The target is a DUF4224 domain-containing protein from Endozoicomonadaceae, and the sequence used here may be just one domain of it.

Target sequence: MADSFLLTDEEVCDITGYQKPARQMDALGRFGITAHLNARNKVVVSRRHAEDVLAGKTSQNAVLGPNLDWMES

The site spans helices and loops, mixing hydrophobic side chains with charged ones. The binder is a 123-residue nanobody, with three variable loops (CDR1 to CDR3) on a supporting framework.

Starting binder: QVQLVESGGALVQPGGSLRLSCAASGFPVIMRITRWYRQAPGKEREWVAGIVAMGSVTSYEDSVKGRFTISRDDARNTVYLQMNSLKPEDTAVYYCAALVEYVDDEARVAYYWGQGTQVTVSS

Residues are numbered sequentially along each chain, not by an antibody scheme. All structures and outcomes here are computed rather than measured.

## Step 1: positions 33 and 59

Carrying I to V at position 33 and S to E at position 59, the binder is predicted to bind far worse than the start, which remains the current lead. Binder I33 in CDR1 only grazes the target, while S59 in CDR2 rests against target E51 and L54. The variant cannot be placed reliably. Repulsion between the new glutamate and target E51 is plausible, but either edit could be responsible.

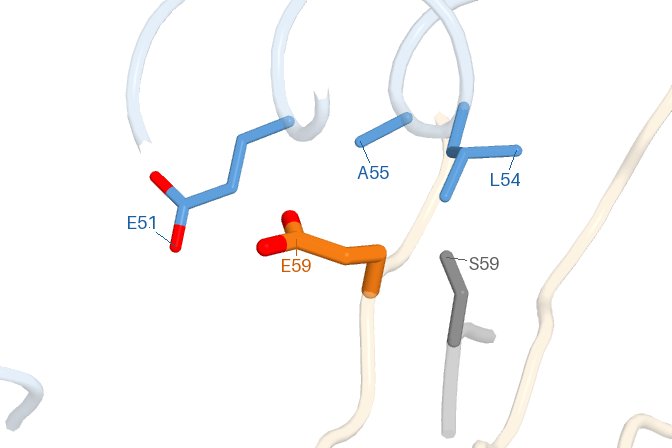
S to E at position 59 near target E51, L54 and A55, with the old side chain gray, the new one orange and target residues blue. In every panel, a dashed line is a polar contact in that particular model; the text counts only contacts that most of the models share.

## Step 2: positions 35 and 107

Combining R to I at position 35 with A to W at position 107 is likely detrimental to binding, and the pair is dropped. Binder R35 in CDR1 hydrogen-bonds to the backbone of target V53 and L54, while A107 in CDR3 makes little contact. The new arrangement is uncertain, but an isoleucine side chain cannot supply those bonds.

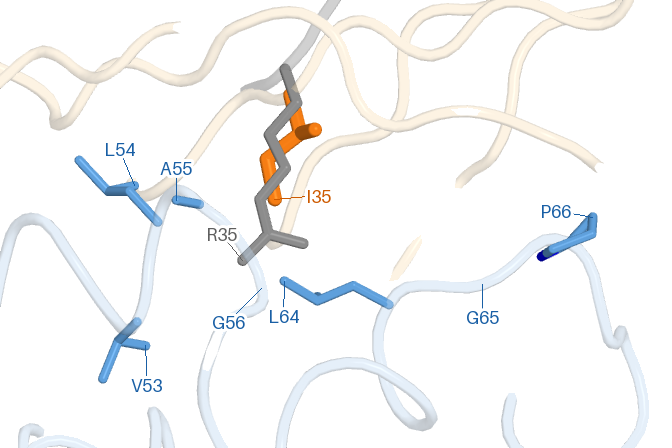
R to I at position 35, with target V53, L54 and L64.

## Step 3: position 56

With S to G at position 56 in place, predicted engagement is worse than with the current lead. Binder S56 in CDR2 lies against target E11. Glycine may make the loop too flexible, although there is no dependable model of the variant to confirm this.

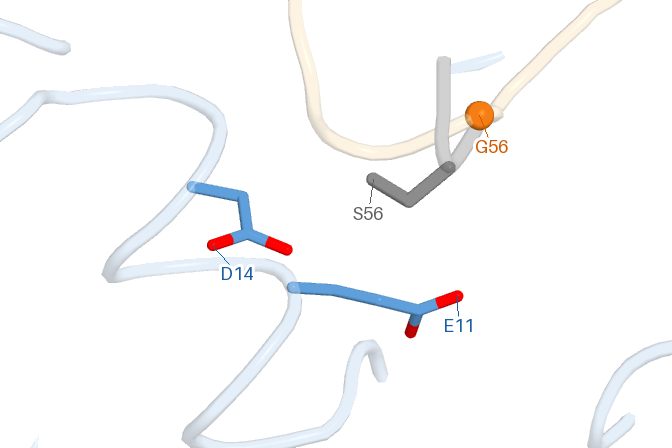
S to G at position 56, with target E11 and D14.

## Step 4: positions 54 and 56

In the calculations, M to Y at position 54 with S to F at position 56 appears to compromise binding. The original CDR2 residues touch target D14 and E11, respectively. Two aromatic rings may fit this acidic patch poorly, but their placement is unresolved.

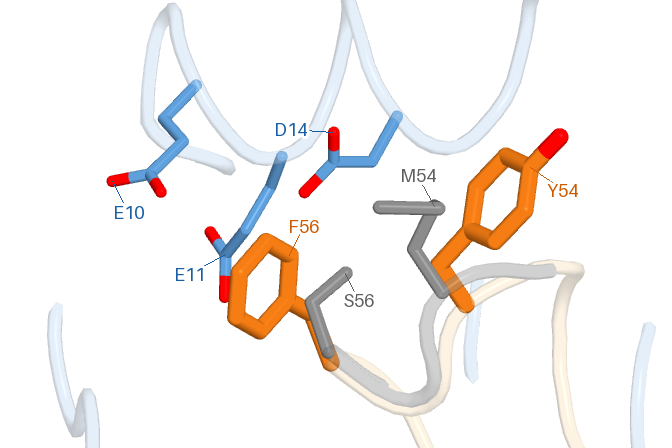
M to Y at position 54 and S to F at position 56, with target E10, E11 and D14.

## Step 5: position 52

The binder carrying V to F at position 52 is predicted to outperform the current lead by a wide margin, and replaces it. In CDR2, valine reaches target I15 and L54. Phenylalanine keeps both and adds target I33, A50 and V53. The larger ring probably fills this hydrophobic pocket more completely, outweighing the lost contact between binder V57 and target L54.

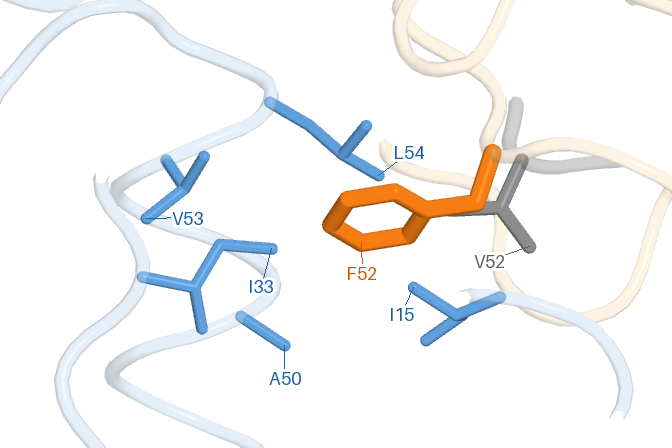
V to F at position 52, with target I15, I33, A50, V53 and L54.

## Step 6: positions 54 and 106

Against the current lead, M to G at position 54 with E to P at position 106 gives better predicted binding, and both are carried forward. Glycine gives up most of methionine's contact with target D14. In CDR3, E106 has no stable partner, whereas P106 hydrogen-bonds through its backbone to target R30. Binder W113 gains contact with target P66, and binder S56 eases off target E11. Proline may steady the loop, but neither edit is tested alone.

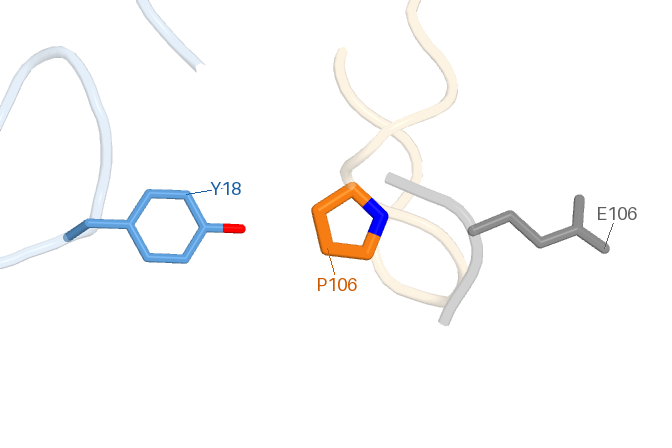
E to P at position 106, with target Y18 and the old binder laid onto the new pose.

## Step 7: position 53

Carrying A to S at position 53, the binder is expected to bind much like the current lead, so alanine stays. This CDR2 alanine skims target D14 and I15. Serine adds a hydrogen bond to the backbone of target I15, while binder W113 loses contact with target L68. The new bond may merely repay the cost of taking a hydroxyl out of water.

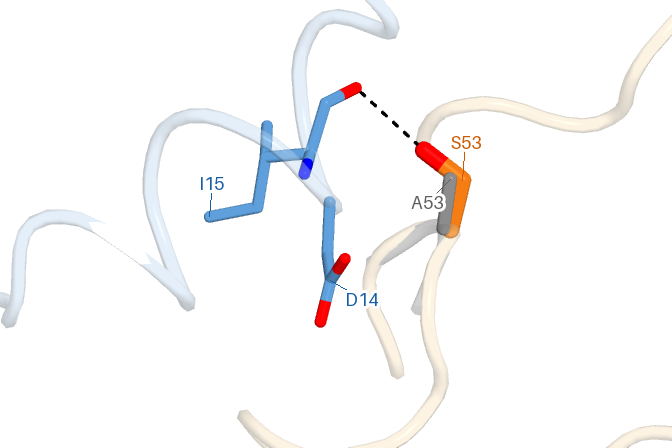
A to S at position 53, with target D14 and I15.

## Step 8: positions 50 and 54

The pairing of G to K at position 50 and G to R at position 54 is predicted to be strongly detrimental. These CDR2 glycines lightly touch target L54 and D14, respectively. No trustworthy complex emerges, though there may be too little room for a long, charged lysine beside the target's leucine.

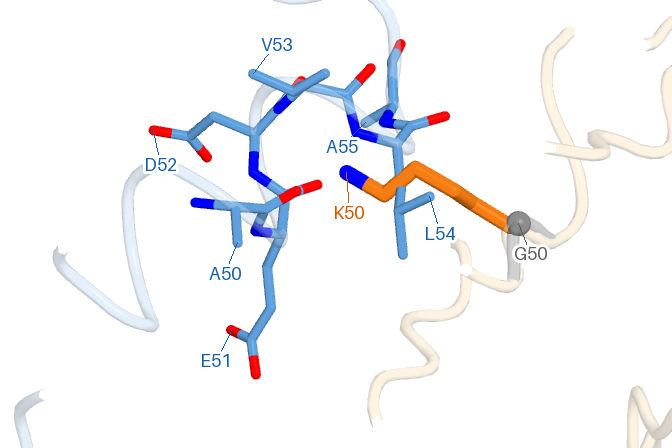
G to K at position 50, with target A50 through A55 and the variant laid onto the earlier design's pose.

## Step 9: positions 52 and 53

With F to Y at position 52 and A to R at position 53, modelled engagement is worse than with the current lead. Tyrosine keeps most pocket contacts and hydrogen-bonds to the backbone of target A50, but loses target V53. Arginine, like alanine, makes little contact. Binder P106 also loses its bond to target R30, and binder V109 its contact with target F31. The pocket may disfavor a hydroxyl, though arginine could share the blame.

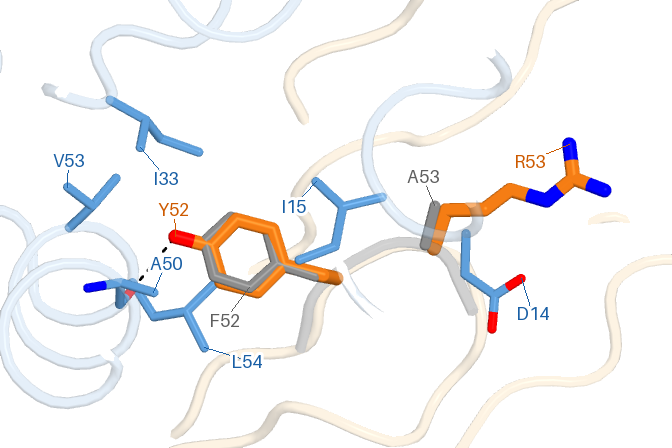
F to Y at position 52 and A to R at position 53, with target D14, I15, A50 and V53.

## Step 10: position 51

By computation, I to W at position 51 appears to compromise binding severely. Both side chains at this CDR2 position only brush target L54. Binder W113 loses target P66 and L68, while binder S56 regains target E11. The local contacts do not explain the drop; the bulky ring may distort the nanobody itself.

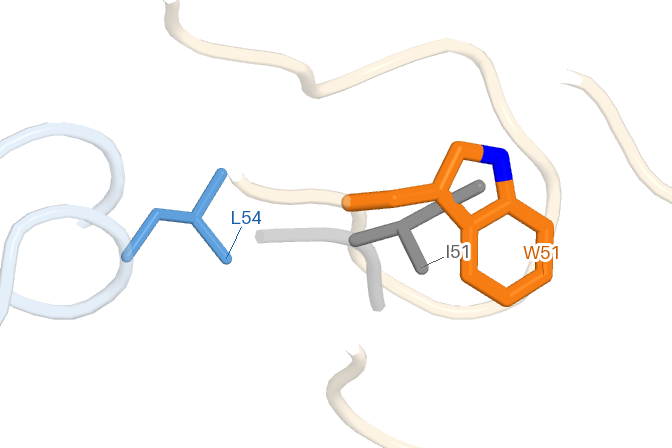
I to W at position 51, with target L54.

## Step 11: positions 35 and 111

The binder with R to N at position 35 and Y to M at position 111 is predicted to underperform the current lead. Asparagine, probably too short, loses arginine's hydrogen bonds to target N61 and the backbone of target V53 and L54. In CDR3, position 111 switches from target G65 to V63. Binder I33 and Y37 gain contacts, but binder F52, P106 and V109 lose some, so the cost cannot be pinned on one change.

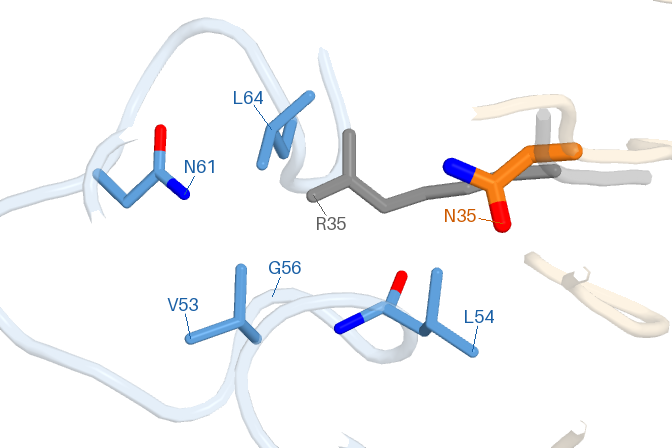
R to N at position 35, with target V53, L54, N61 and L64.

## Step 12: positions 33 and 52

Compared with the current lead, I to V at position 33 with F to I at position 52 gives far worse computed binding. Binder position 33 stays at the margin of contact. I52 reaches only target I15 and L54, as the starting valine does, and binder V57, V109 and W113 also lose contacts. An underfilled pocket is a likely contributor, consistent with step 5.

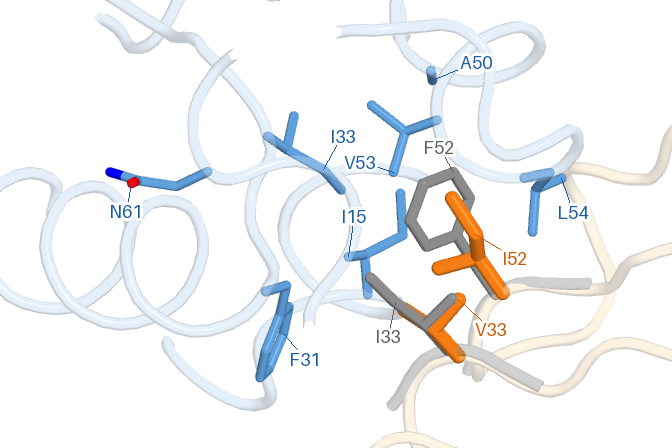
I to V at position 33 and F to I at position 52, with target I15, F31, I33 and L54.

## Step 13: positions 99 and 101

Carrying L to D at position 99 and E to M at position 101, the binder is predicted to bind far worse than the current lead. In CDR3, L99 lies against target F31 and E101 forms a salt bridge with target R30. Both interactions vanish. The chemistry seems mismatched twice: aspartate offers the ring little hydrophobic surface, and methionine offers the arginine no opposite charge.

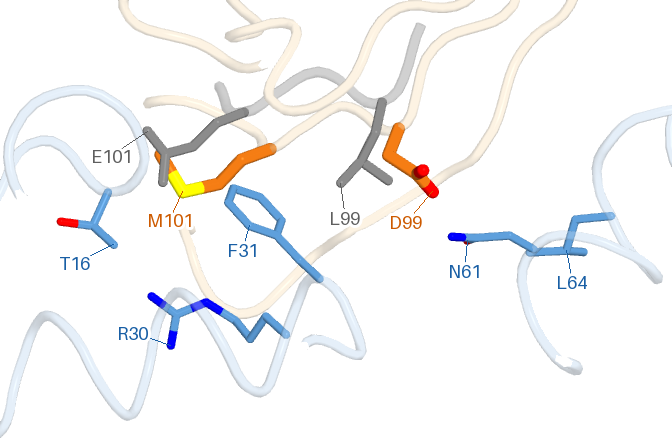
L to D at position 99 and E to M at position 101, with target R30, F31 and N61.

## Step 14: position 111

The edit Y to D at position 111 is likely neutral for predicted binding, and is not kept. Tyrosine rests on target G65, whereas aspartate finds no lasting partner, and binder W113 loses target L68. These contacts seem to contribute little.

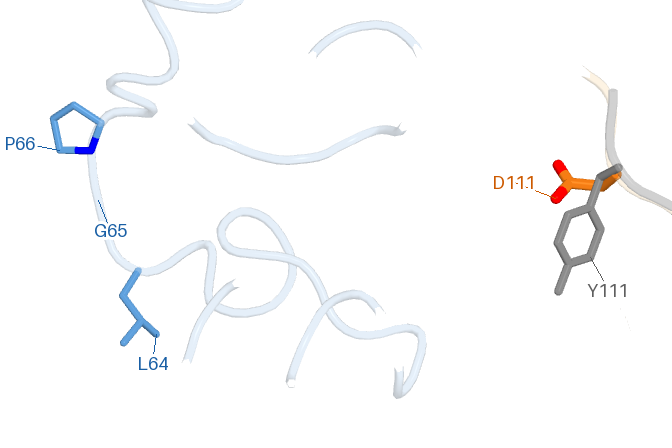
Y to D at position 111, with target L64, G65 and P66.

## Step 15: position 51

With I to V at position 51, the target is predicted to be engaged about as well as by the current lead, which stands. Valine grazes target L54 just as isoleucine does, and binder W113 again loses target L68. Set beside tryptophan, this suggests that the position tolerates trimming better than added bulk.

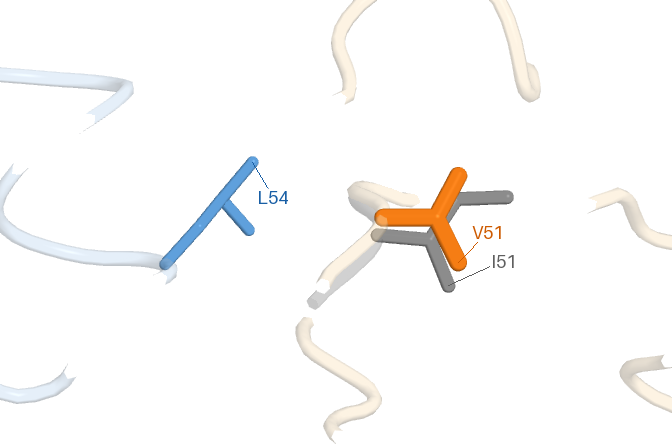
I to V at position 51, with target L54.

## Step 16: positions 51 and 59

As modelled, I to Y at position 51 with S to K at position 59 appears to weaken binding greatly. Binder I51 hardly meets the target, while S59 sits against target E51 and L54. The variant's contacts are unknown. Lysine might pair with target E51, but crowding at either position could outweigh that attraction.

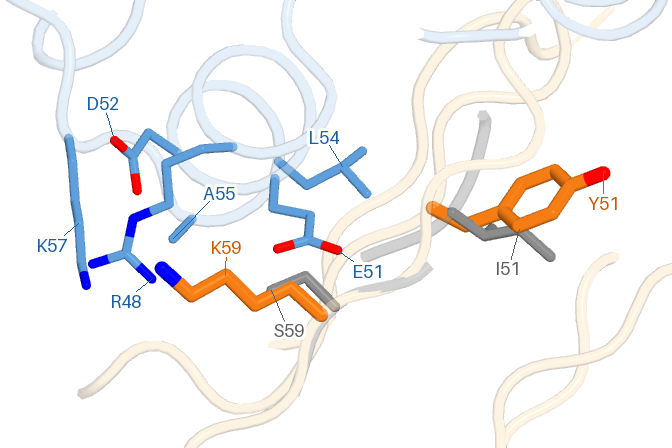
I to Y at position 51 and S to K at position 59, with target E51 and L54 and the variant laid onto the earlier design's pose.

## Step 17: positions 50 and 56

The binder carrying G to W at position 50 and S to N at position 56 is expected to fall far short of the current lead. Binder G50 and S56 make only glancing contact with target L54 and E11, respectively. No reliable placement results, though crowding at position 50 would fit both this step and step 8.

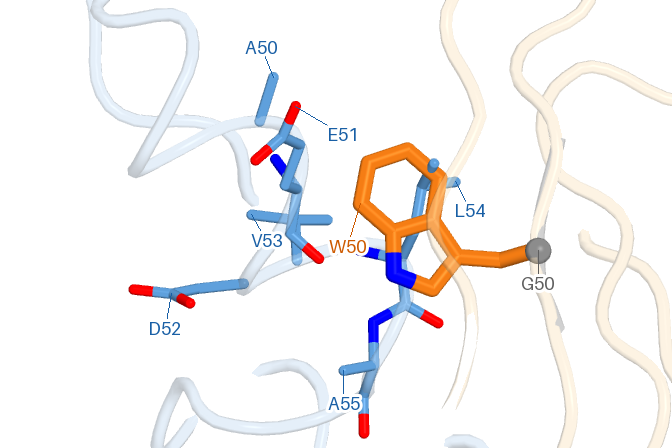
G to W at position 50, with target A50 through A55 and the variant laid onto the earlier design's pose.

## What the target wants

The best design is the lead from step 6, predicted to bind far better than the start. It carries V to F at position 52, M to G at position 54 and E to P at position 106.

Final binder: QVQLVESGGALVQPGGSLRLSCAASGFPVIMRITRWYRQAPGKEREWVAGIFAGGSVTSYEDSVKGRFTISRDDARNTVYLQMNSLKPEDTAVYYCAALVEYVDDPARVAYYWGQGTQVTVSS

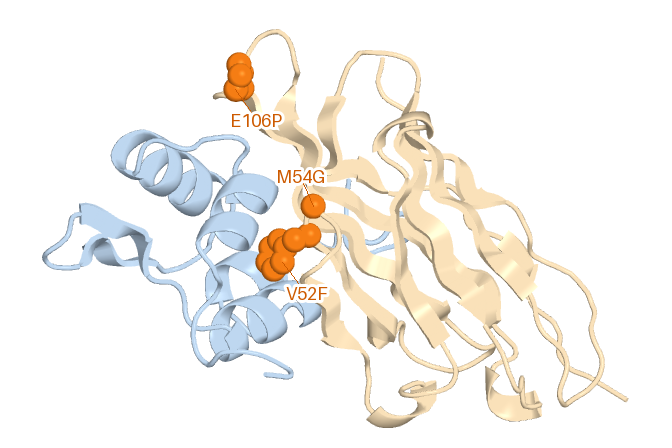
The final complex, with the target pale blue, the binder pale orange and side chains that differ from the start as orange spheres.

Most clearly, the predictions favor phenylalanine at binder position 52, in the hydrophobic pocket formed by target I15, I33, A50, V53 and L54. On the less direct evidence of paired edits, they favor a long hydrogen-bond donor, R35, for the target backbone, a hydrophobic L99 against target F31, and an acidic E101 opposite target R30. Binder G54 and P106 are favored together.

In CDR2, the predictions support keeping G50 and S59 small, position 51 aliphatic and serine at position 56. Binder position 53 tolerates serine, and position 111 tolerates aspartate. They argue against bulk at binder positions 50 and 51, a smaller side chain at 52, and long or charged ones at 59. An extra hydrogen bond does not by itself ensure better predicted binding.